Client: The target is a gelsolin-like domain-containing protein from Candidatus Lokiarchaeota archaeon.

Target sequence: MSMLEKQFLLFKIEEENEDFVEIEVEDGPIHMLLDKFFIFIIVDPEEKKIWIWHGENASIRKKFIAAQKAPEIRDNYGVDFKITAIDEGSEPSEFKKLVGL

Starting nanobody, numbered sequentially along the chain: QVQLVESGGGVVQPGRSLRLSCAASGFTLSGNNMGWYRQAPGKQRELVASISSVFGTTYYADSVKGRFTISRDNSKNTMYLQMNSLKPEDTAVYYCAKGPFARNAEIDRVWGQGTQVTVSS

Structure prediction before any mutation:
Amino acid sequence: MSMLEKQFLLFKIEEENEDFVEIEVEDGPIHMLLDKFFIFIIVDPEEKKIWIWHGENASIRKKFIAAQKAPEIRDNYGVDFKITAIDEGSEPSEFKKLVGL
Amino acid sequence: QVQLVESGGGVVQPGRSLRLSCAASGFTLSGNNMGWYRQAPGKQRELVASISSVFGTTYYADSVKGRFTISRDNSKNTMYLQMNSLKPEDTAVYYCAKGPFARNAEIDRVWGQGTQVTVSS
Repeated sequence: MSMLEKQFLLFKIEEENEDFVEIEVEDGPIHMLLDKFFIFIIVDPEEKKIWIWHGENASIRKKFIAAQKAPEIRDNYGVDFKITAIDEGSEPSEFKKLVGL
Repeated sequence: QVQLVESGGGVVQPGRSLRLSCAASGFTLSGNNMGWYRQAPGKQRELVASISSVFGTTYYADSVKGRFTISRDNSKNTMYLQMNSLKPEDTAVYYCAKGPFARNAEIDRVWGQGTQVTVSS
């Protein structure tokens, strides 16, 4: 699978800058990039969904930053995108399929 | 200090097996995304196999699926790559790596020194 398959975007929440950074996926599925200490925002343009994935050990500050920043990301894609927050260990099957599980 | 040390490389005939080891120090393997890369002469380094710290799941490049198996022994803080049915195309320097594995985060990735695997008749 090529980088991204160009349909999905991955962002990591950075506590230092109170912002996010886009993550370029190397060869391999998205789930290999997820980390229990971080929060990731995954944009699915085909289904018009934005997922906020909370790593089990992500700080409350990172969760707050993600909640503030996800609408900014949505505004770049379309107001009709649905934002859904999920926790590590409670991922729905739709999300698991998206990240290659 | 974070350190990765590979071992187990060598020269083998096609169809044979090798097992690579990666001993980690300065951090806990189970808490980190870990993987094996390889670099053949004149080619870019490529991800061969990885194991997710979050999901415990594995990834394999298409070229090695069914032949290579990544595993870890958390009690020894060591990762392994079992390489079966080796082909001349598998000839490369093999590196273990500690994530991140995002392409634009390579500077933050930690590498071992590498171990040579040569498959020739």

Consultant: Every structure and every change in binding discussed here is computed, with none measured.

Client: What does N33→R, in the binder's CDR1, do?

Consultant: This mutant is predicted to bind far worse than the starting design, which is our template until something outperforms it. N33 hydrogen-bonds to the backbone of target M32 and L34, a job suited to a short amide that can both donate and accept. Arginine has no reliable placement, but it is probably too long to sit so near the target's main chain.

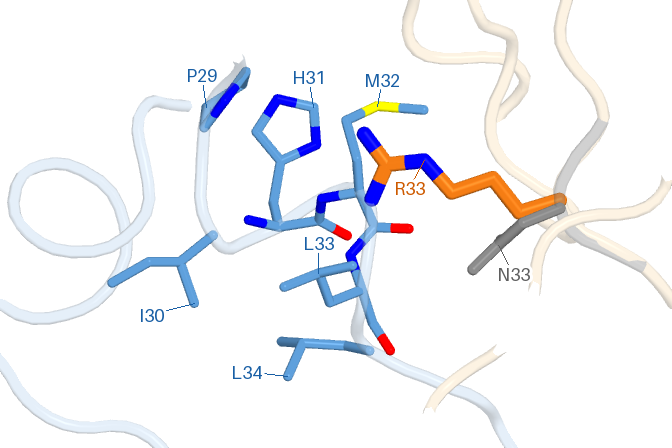
N33→R is overlaid on the template's pose near target M32, L33 and L34, with the old side chain gray, the new one orange and target residues blue. Here and below, any dashes link polar atoms that lie close in one sampled model; the discussion ignores those that don't recur across predictions.

Client: And F55→E, in CDR2?

Consultant: The predicted effect is negative. F55 rests against target H31, L34 and L101, a largely nonpolar patch that suits an aromatic ring. Where glutamate would sit is uncertain, though a charge beside those leucines is likely a poor substitute.

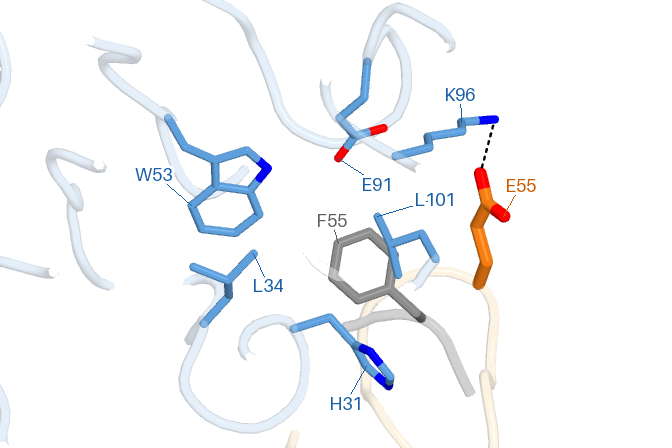
F55→E is shown with target H31, L34, E91 and L101.

Client: How does R103→G fare in CDR3?

Consultant: It underperforms in silico. R103 lies along target E24 and E26, and its backbone hydrogen-bonds to that of E24. The mutant's pose is unresolved. Glycine could in principle keep a backbone bond, so I suspect the cost comes from loosening the loop or removing a positive side chain from an acidic stretch.

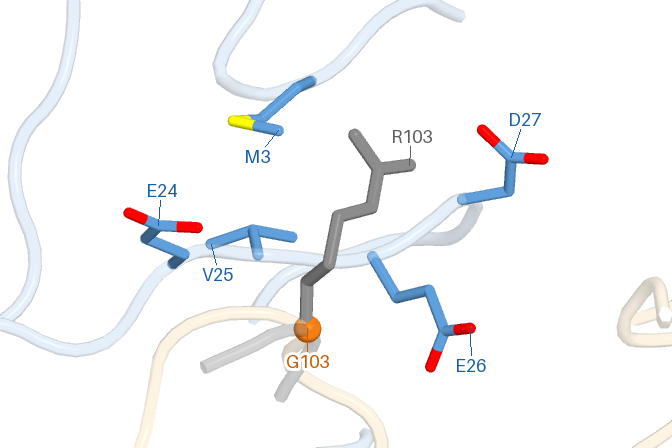
R103→G is superimposed on the template's pose beside target E24 and E26.

Client: What about its neighbor, N104→H?

Consultant: That is predicted to diminish binding. N104 hydrogen-bonds to the backbone of target E22 and E24 while nestling against I23 and E24. Histidine cannot be placed with confidence. It can form hydrogen bonds too, but its bulkier ring may not present them with the amide's geometry.

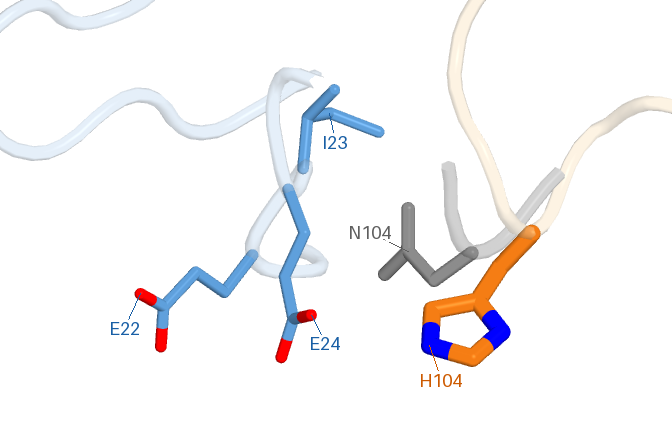
N104→H appears with target E22, I23 and E24.

Client: Back in CDR1, what happens with N33→V?

Consultant: The mutant is predicted to bind worse. Valine is close to asparagine in size, but its side chain cannot hydrogen-bond to the backbone of target M32 and L34. Without a dependable pose, I can only infer that being compact is not enough here.

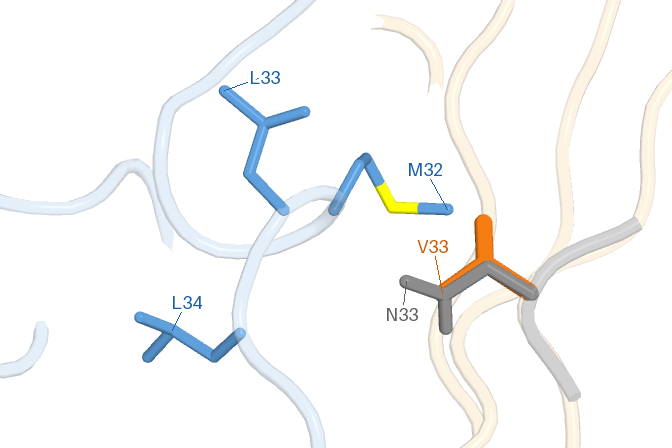
N33→V is drawn beside target M32, L33 and L34.

Client: And F101→A, in CDR3?

Consultant: Predicted binding is about the same, so the template keeps F101. The ring only grazes target L33, and alanine only grazes target E26 and L33. Elsewhere, binder Y59 gains contact with target D27, while binder A102 loses target I23. A large hydrophobic residue apparently contributes little when it is so loosely engaged.

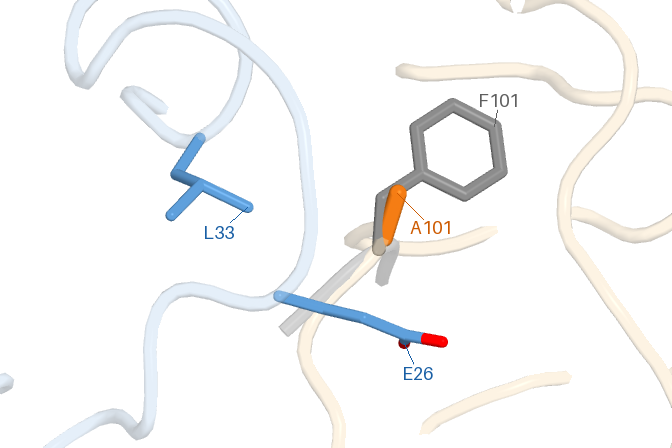
F101→A is shown near target E26 and L33.

Client: What does N104→S give?

Consultant: It is predicted to destabilize the complex. No trustworthy pose emerges, but serine may be too short to replace asparagine's bonds to the backbone of target E22 and E24. Taken with histidine, this suggests that the position needs a particular shape as well as polarity.

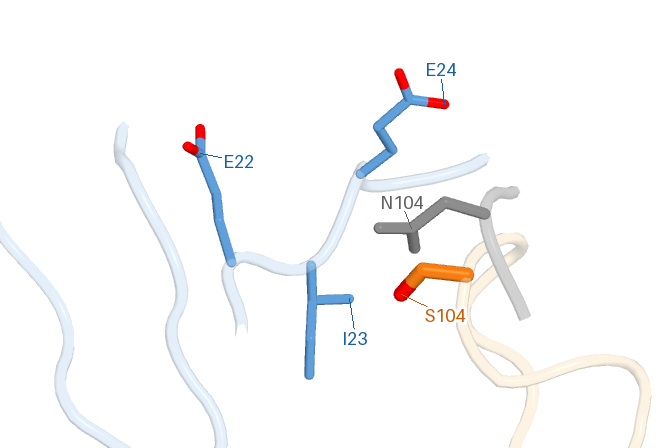
N104→S is pictured alongside target E22, I23 and E24.

Client: And the same exchange in CDR1, N33→S?

Consultant: This also underperforms in silico. Its geometry is uncertain, but a lone hydroxyl probably cannot span the backbone of target M32 and L34 as the amide does. Long and charged, nonpolar, and small polar replacements all trail asparagine here.

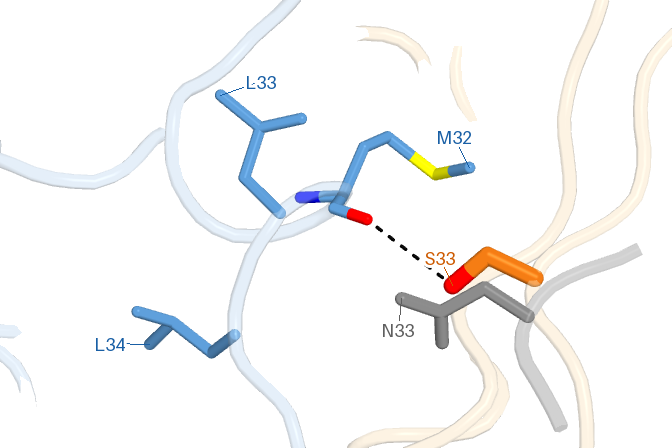
N33→S appears next to target M32, L33 and L34.

Client: Suppose N33→S comes with S52→P in CDR2?

Consultant: Together, their predicted effect is negative. In the template, N33 bonds to the target backbone and S52 leans on target M32; neither replacement has a clear placement. Proline might distort CDR2, but N33→S is already unfavorable alone, so I cannot assign proline a share.

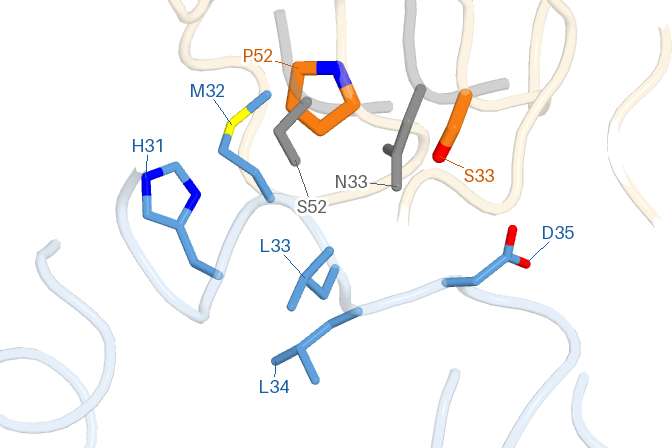
N33→S and S52→P are shown with the target stretch from H31 to D35.

Client: How about T57→H, also in CDR2?

Consultant: That mutant is predicted to bind worse. T57 hydrogen-bonds to target H31 and sits against both it and target L101. Histidine's position is unsettled, and my inference is that its ring cannot fit where threonine offers a hydroxyl at short range.

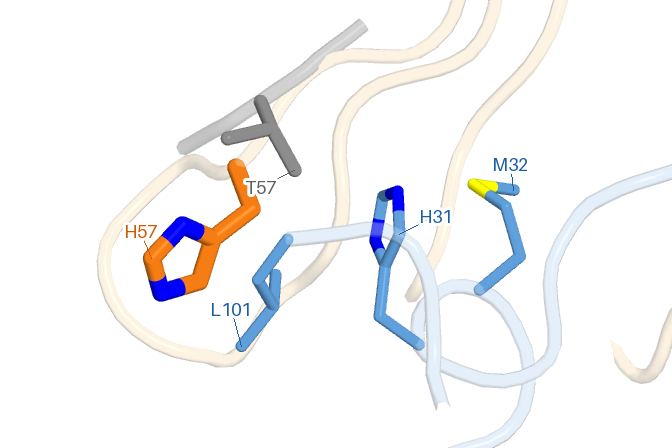
T57→H is drawn with target H31, M32 and L101.

Client: What comes of pairing S52→T with F55→Q?

Consultant: The pair is predicted to diminish binding. Threonine adds a methyl where S52 meets target M32, and glutamine replaces the ring lying against target H31, L34 and L101. Losing that ring is a plausible cause, given F55→E, but the pose is unreliable and neither edit is isolated.

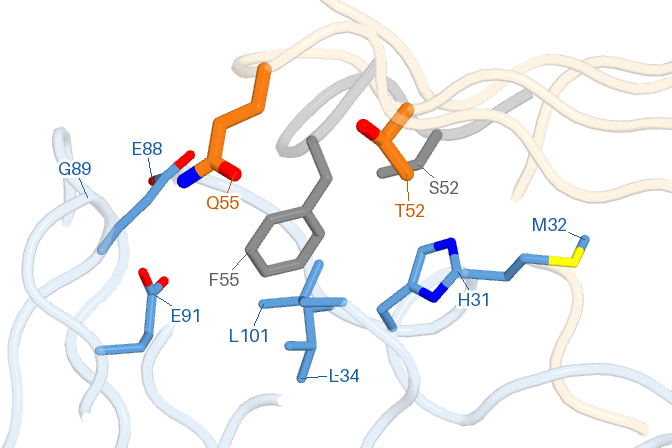
S52→T and F55→Q appear among target H31, M32, L34 and L101.

Client: And S52→K together with A102→I in CDR3?

Consultant: They are predicted to destabilize the complex severely. Both original residues are small, with S52 against target M32 and A102 against target I23. Larger side chains could crowd either spot, although no credible pose shows which matters. The template is still the starting design.

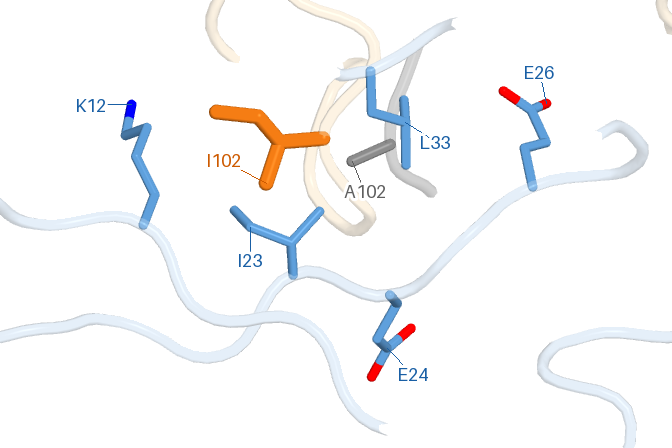
A102→I is laid onto the template's pose near target I23, E24 and E26.

Client: What does G31→D do in CDR1?

Consultant: It is predicted to bind far better, and it becomes the template. Glycine hardly reaches target K36, whereas aspartate forms a salt bridge with that lysine and presses against both it and target F37. The gain plausibly comes from adding contact surface and a complementary charge where there was no side chain.

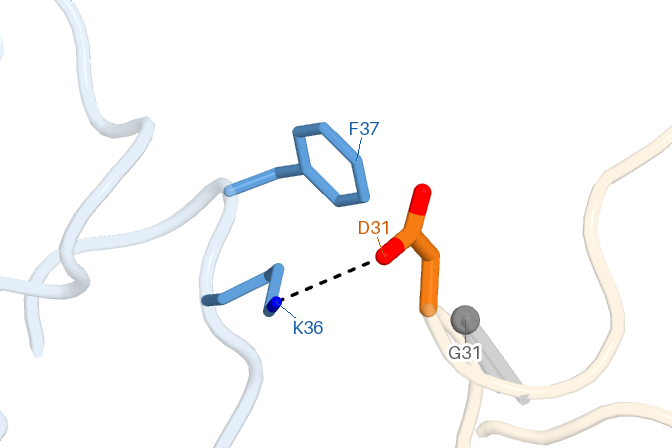
G31→D is shown beside target K36 and F37.

Client: On that template, what about P100→I in CDR3?

Consultant: This is predicted to boost binding greatly, and it is carried forward. Proline has no lasting contact with the target, while isoleucine settles against target D35, F38 and F40. A branched hydrocarbon suits those aromatic rings, and removing proline may also let the loop adjust.

Other contacts shift too. Binder D108 gains a salt bridge to target K12, binder D31 loses its packing and salt bridge with target K36, and binder N33 loses its bond to target M32. The new contacts seem to outweigh those losses.

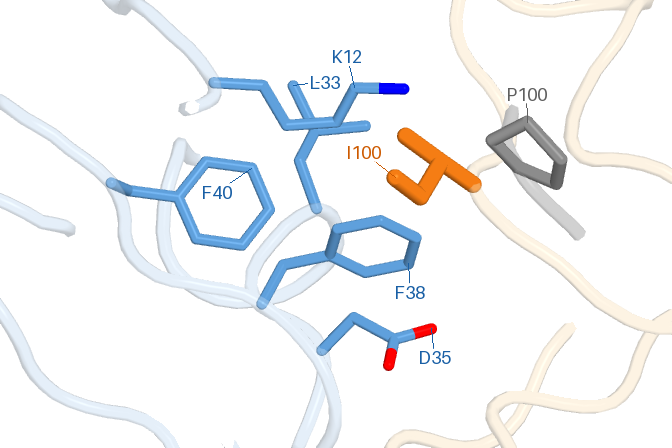
P100→I is pictured with target K12, D35, F38 and F40.

Client: How do S53→G and Y59→W fare together in CDR2?

Consultant: The mutant outperforms in silico, so both edits join the template. S53 sits against target K36, which glycine merely brushes, and tryptophan lies on target M32 just as tyrosine does. Meanwhile, binder D31 regains its packing against target K36. Glycine may make room around that lysine, or the larger ring may cover the methionine better, but neither edit can take the credit alone.

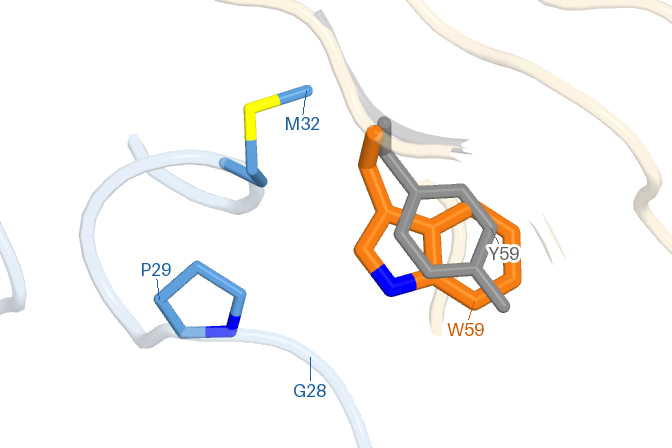
Y59→W is drawn near target G28, P29 and M32.

Client: What happens with F55→S plus N104→R?

Consultant: The predicted effect is strongly negative. In this template F55 contacts target H31, L34, E91 and L101, and serine keeps no steady hold on any of them. Arginine gives up N104's bonds to the backbone of target E22 and E24 and rests on target V21 instead.

Binder T57 also loses its bond to target H31, and binder W59 shifts from target M32 to P29, although binder N33 recovers its bond to target M32. Both edits probably contribute, since other replacements at each position are unfavorable alone.

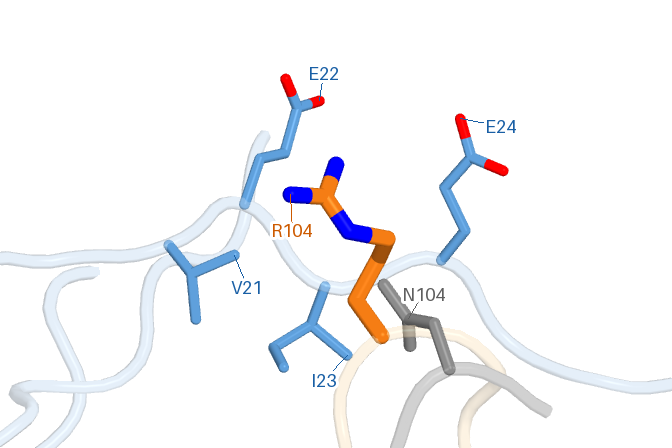
N104→R appears with target V21, E22, I23 and E24.

Client: And T57→A?

Consultant: It is predicted to bind worse, so threonine stays. Alanine lacks the hydroxyl to hydrogen-bond with target H31 and only skims target H31 and M32. With both a larger and a smaller replacement falling short, that well-placed bond looks valuable.

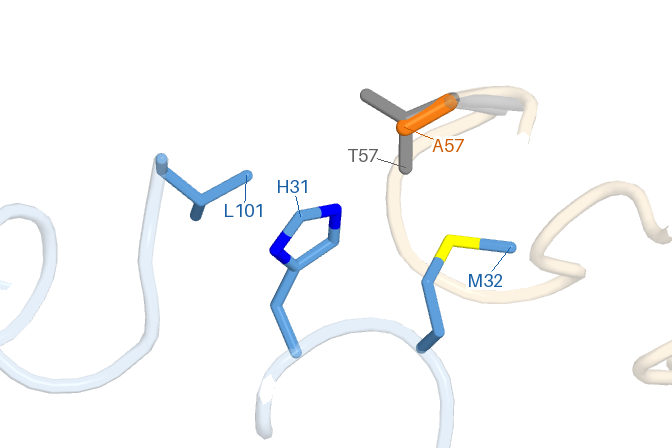
T57→A is shown near target H31, M32 and L101.

Client: What about S50→N, in CDR2?

Consultant: The predicted effect is neutral, and the template keeps S50. Serine has only glancing contact with target M32, while asparagine fits against it more fully. The contacts do not explain why that brings no gain.

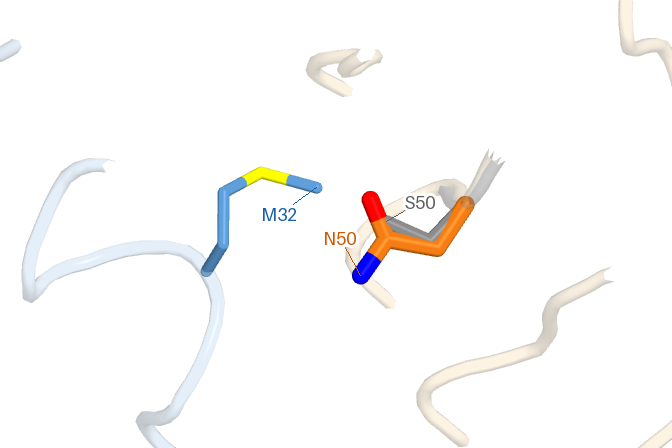
S50→N is drawn beside target M32.

Client: Which design ranks highest overall?

Consultant: The one carrying G31→D, S53→G, Y59→W and P100→I. It is predicted to bind far better than the start, and its interface is modelled with confidence.

Its sequence is: QVQLVESGGGVVQPGRSLRLSCAASGFTLSDNNMGWYRQAPGKQRELVASISGVFGTTWYADSVKGRFTISRDNSKNTMYLQMNSLKPEDTAVYYCAKGIFARNAEIDRVWGQGTQVTVSS

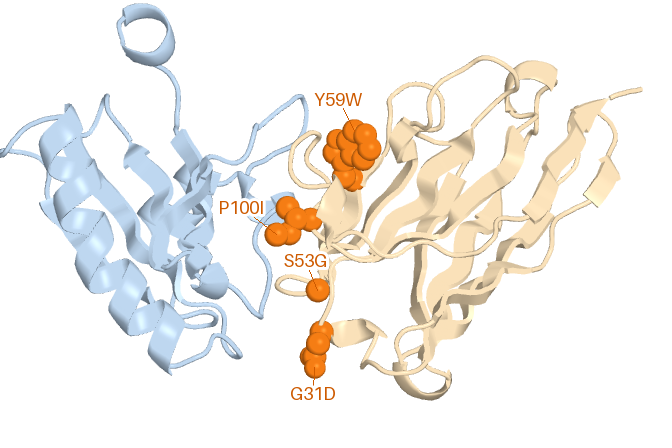
The whole final complex has the target in pale blue and the binder in pale orange, with orange spheres for side chains that differ from the start.

Client: So what does this target want from a binder?

Consultant: The predictions favor short, precisely placed polar side chains combined with hydrophobic cover. Asparagine suits binder positions 33 and 104, bonding in the final design to the target backbone at L34 and at E22 and E24, respectively. Threonine at 57 supplies a hydrogen bond to target H31.

For cover, they favor phenylalanine at 55 against target L34 and L101, and isoleucine at 100 against target F38 and F40. Tryptophan at 59 lies over target M32, though its support comes only in combination with glycine at 53. Binder V54 contacts target D35, K36, W53 and E88, but no mutant tests it.

Among charged residues, they favor arginine at 103, which ends up in a salt bridge with target E26, and aspartate at 31, which packs against target K36 and F37 even without its earlier salt bridge.

They argue against replacing either asparagine or T57, putting a polar residue at 55, stripping the side chain from 103, or enlarging 52 and 102 together. Positions 50 and 101 tolerate the edits tried, with no predicted benefit.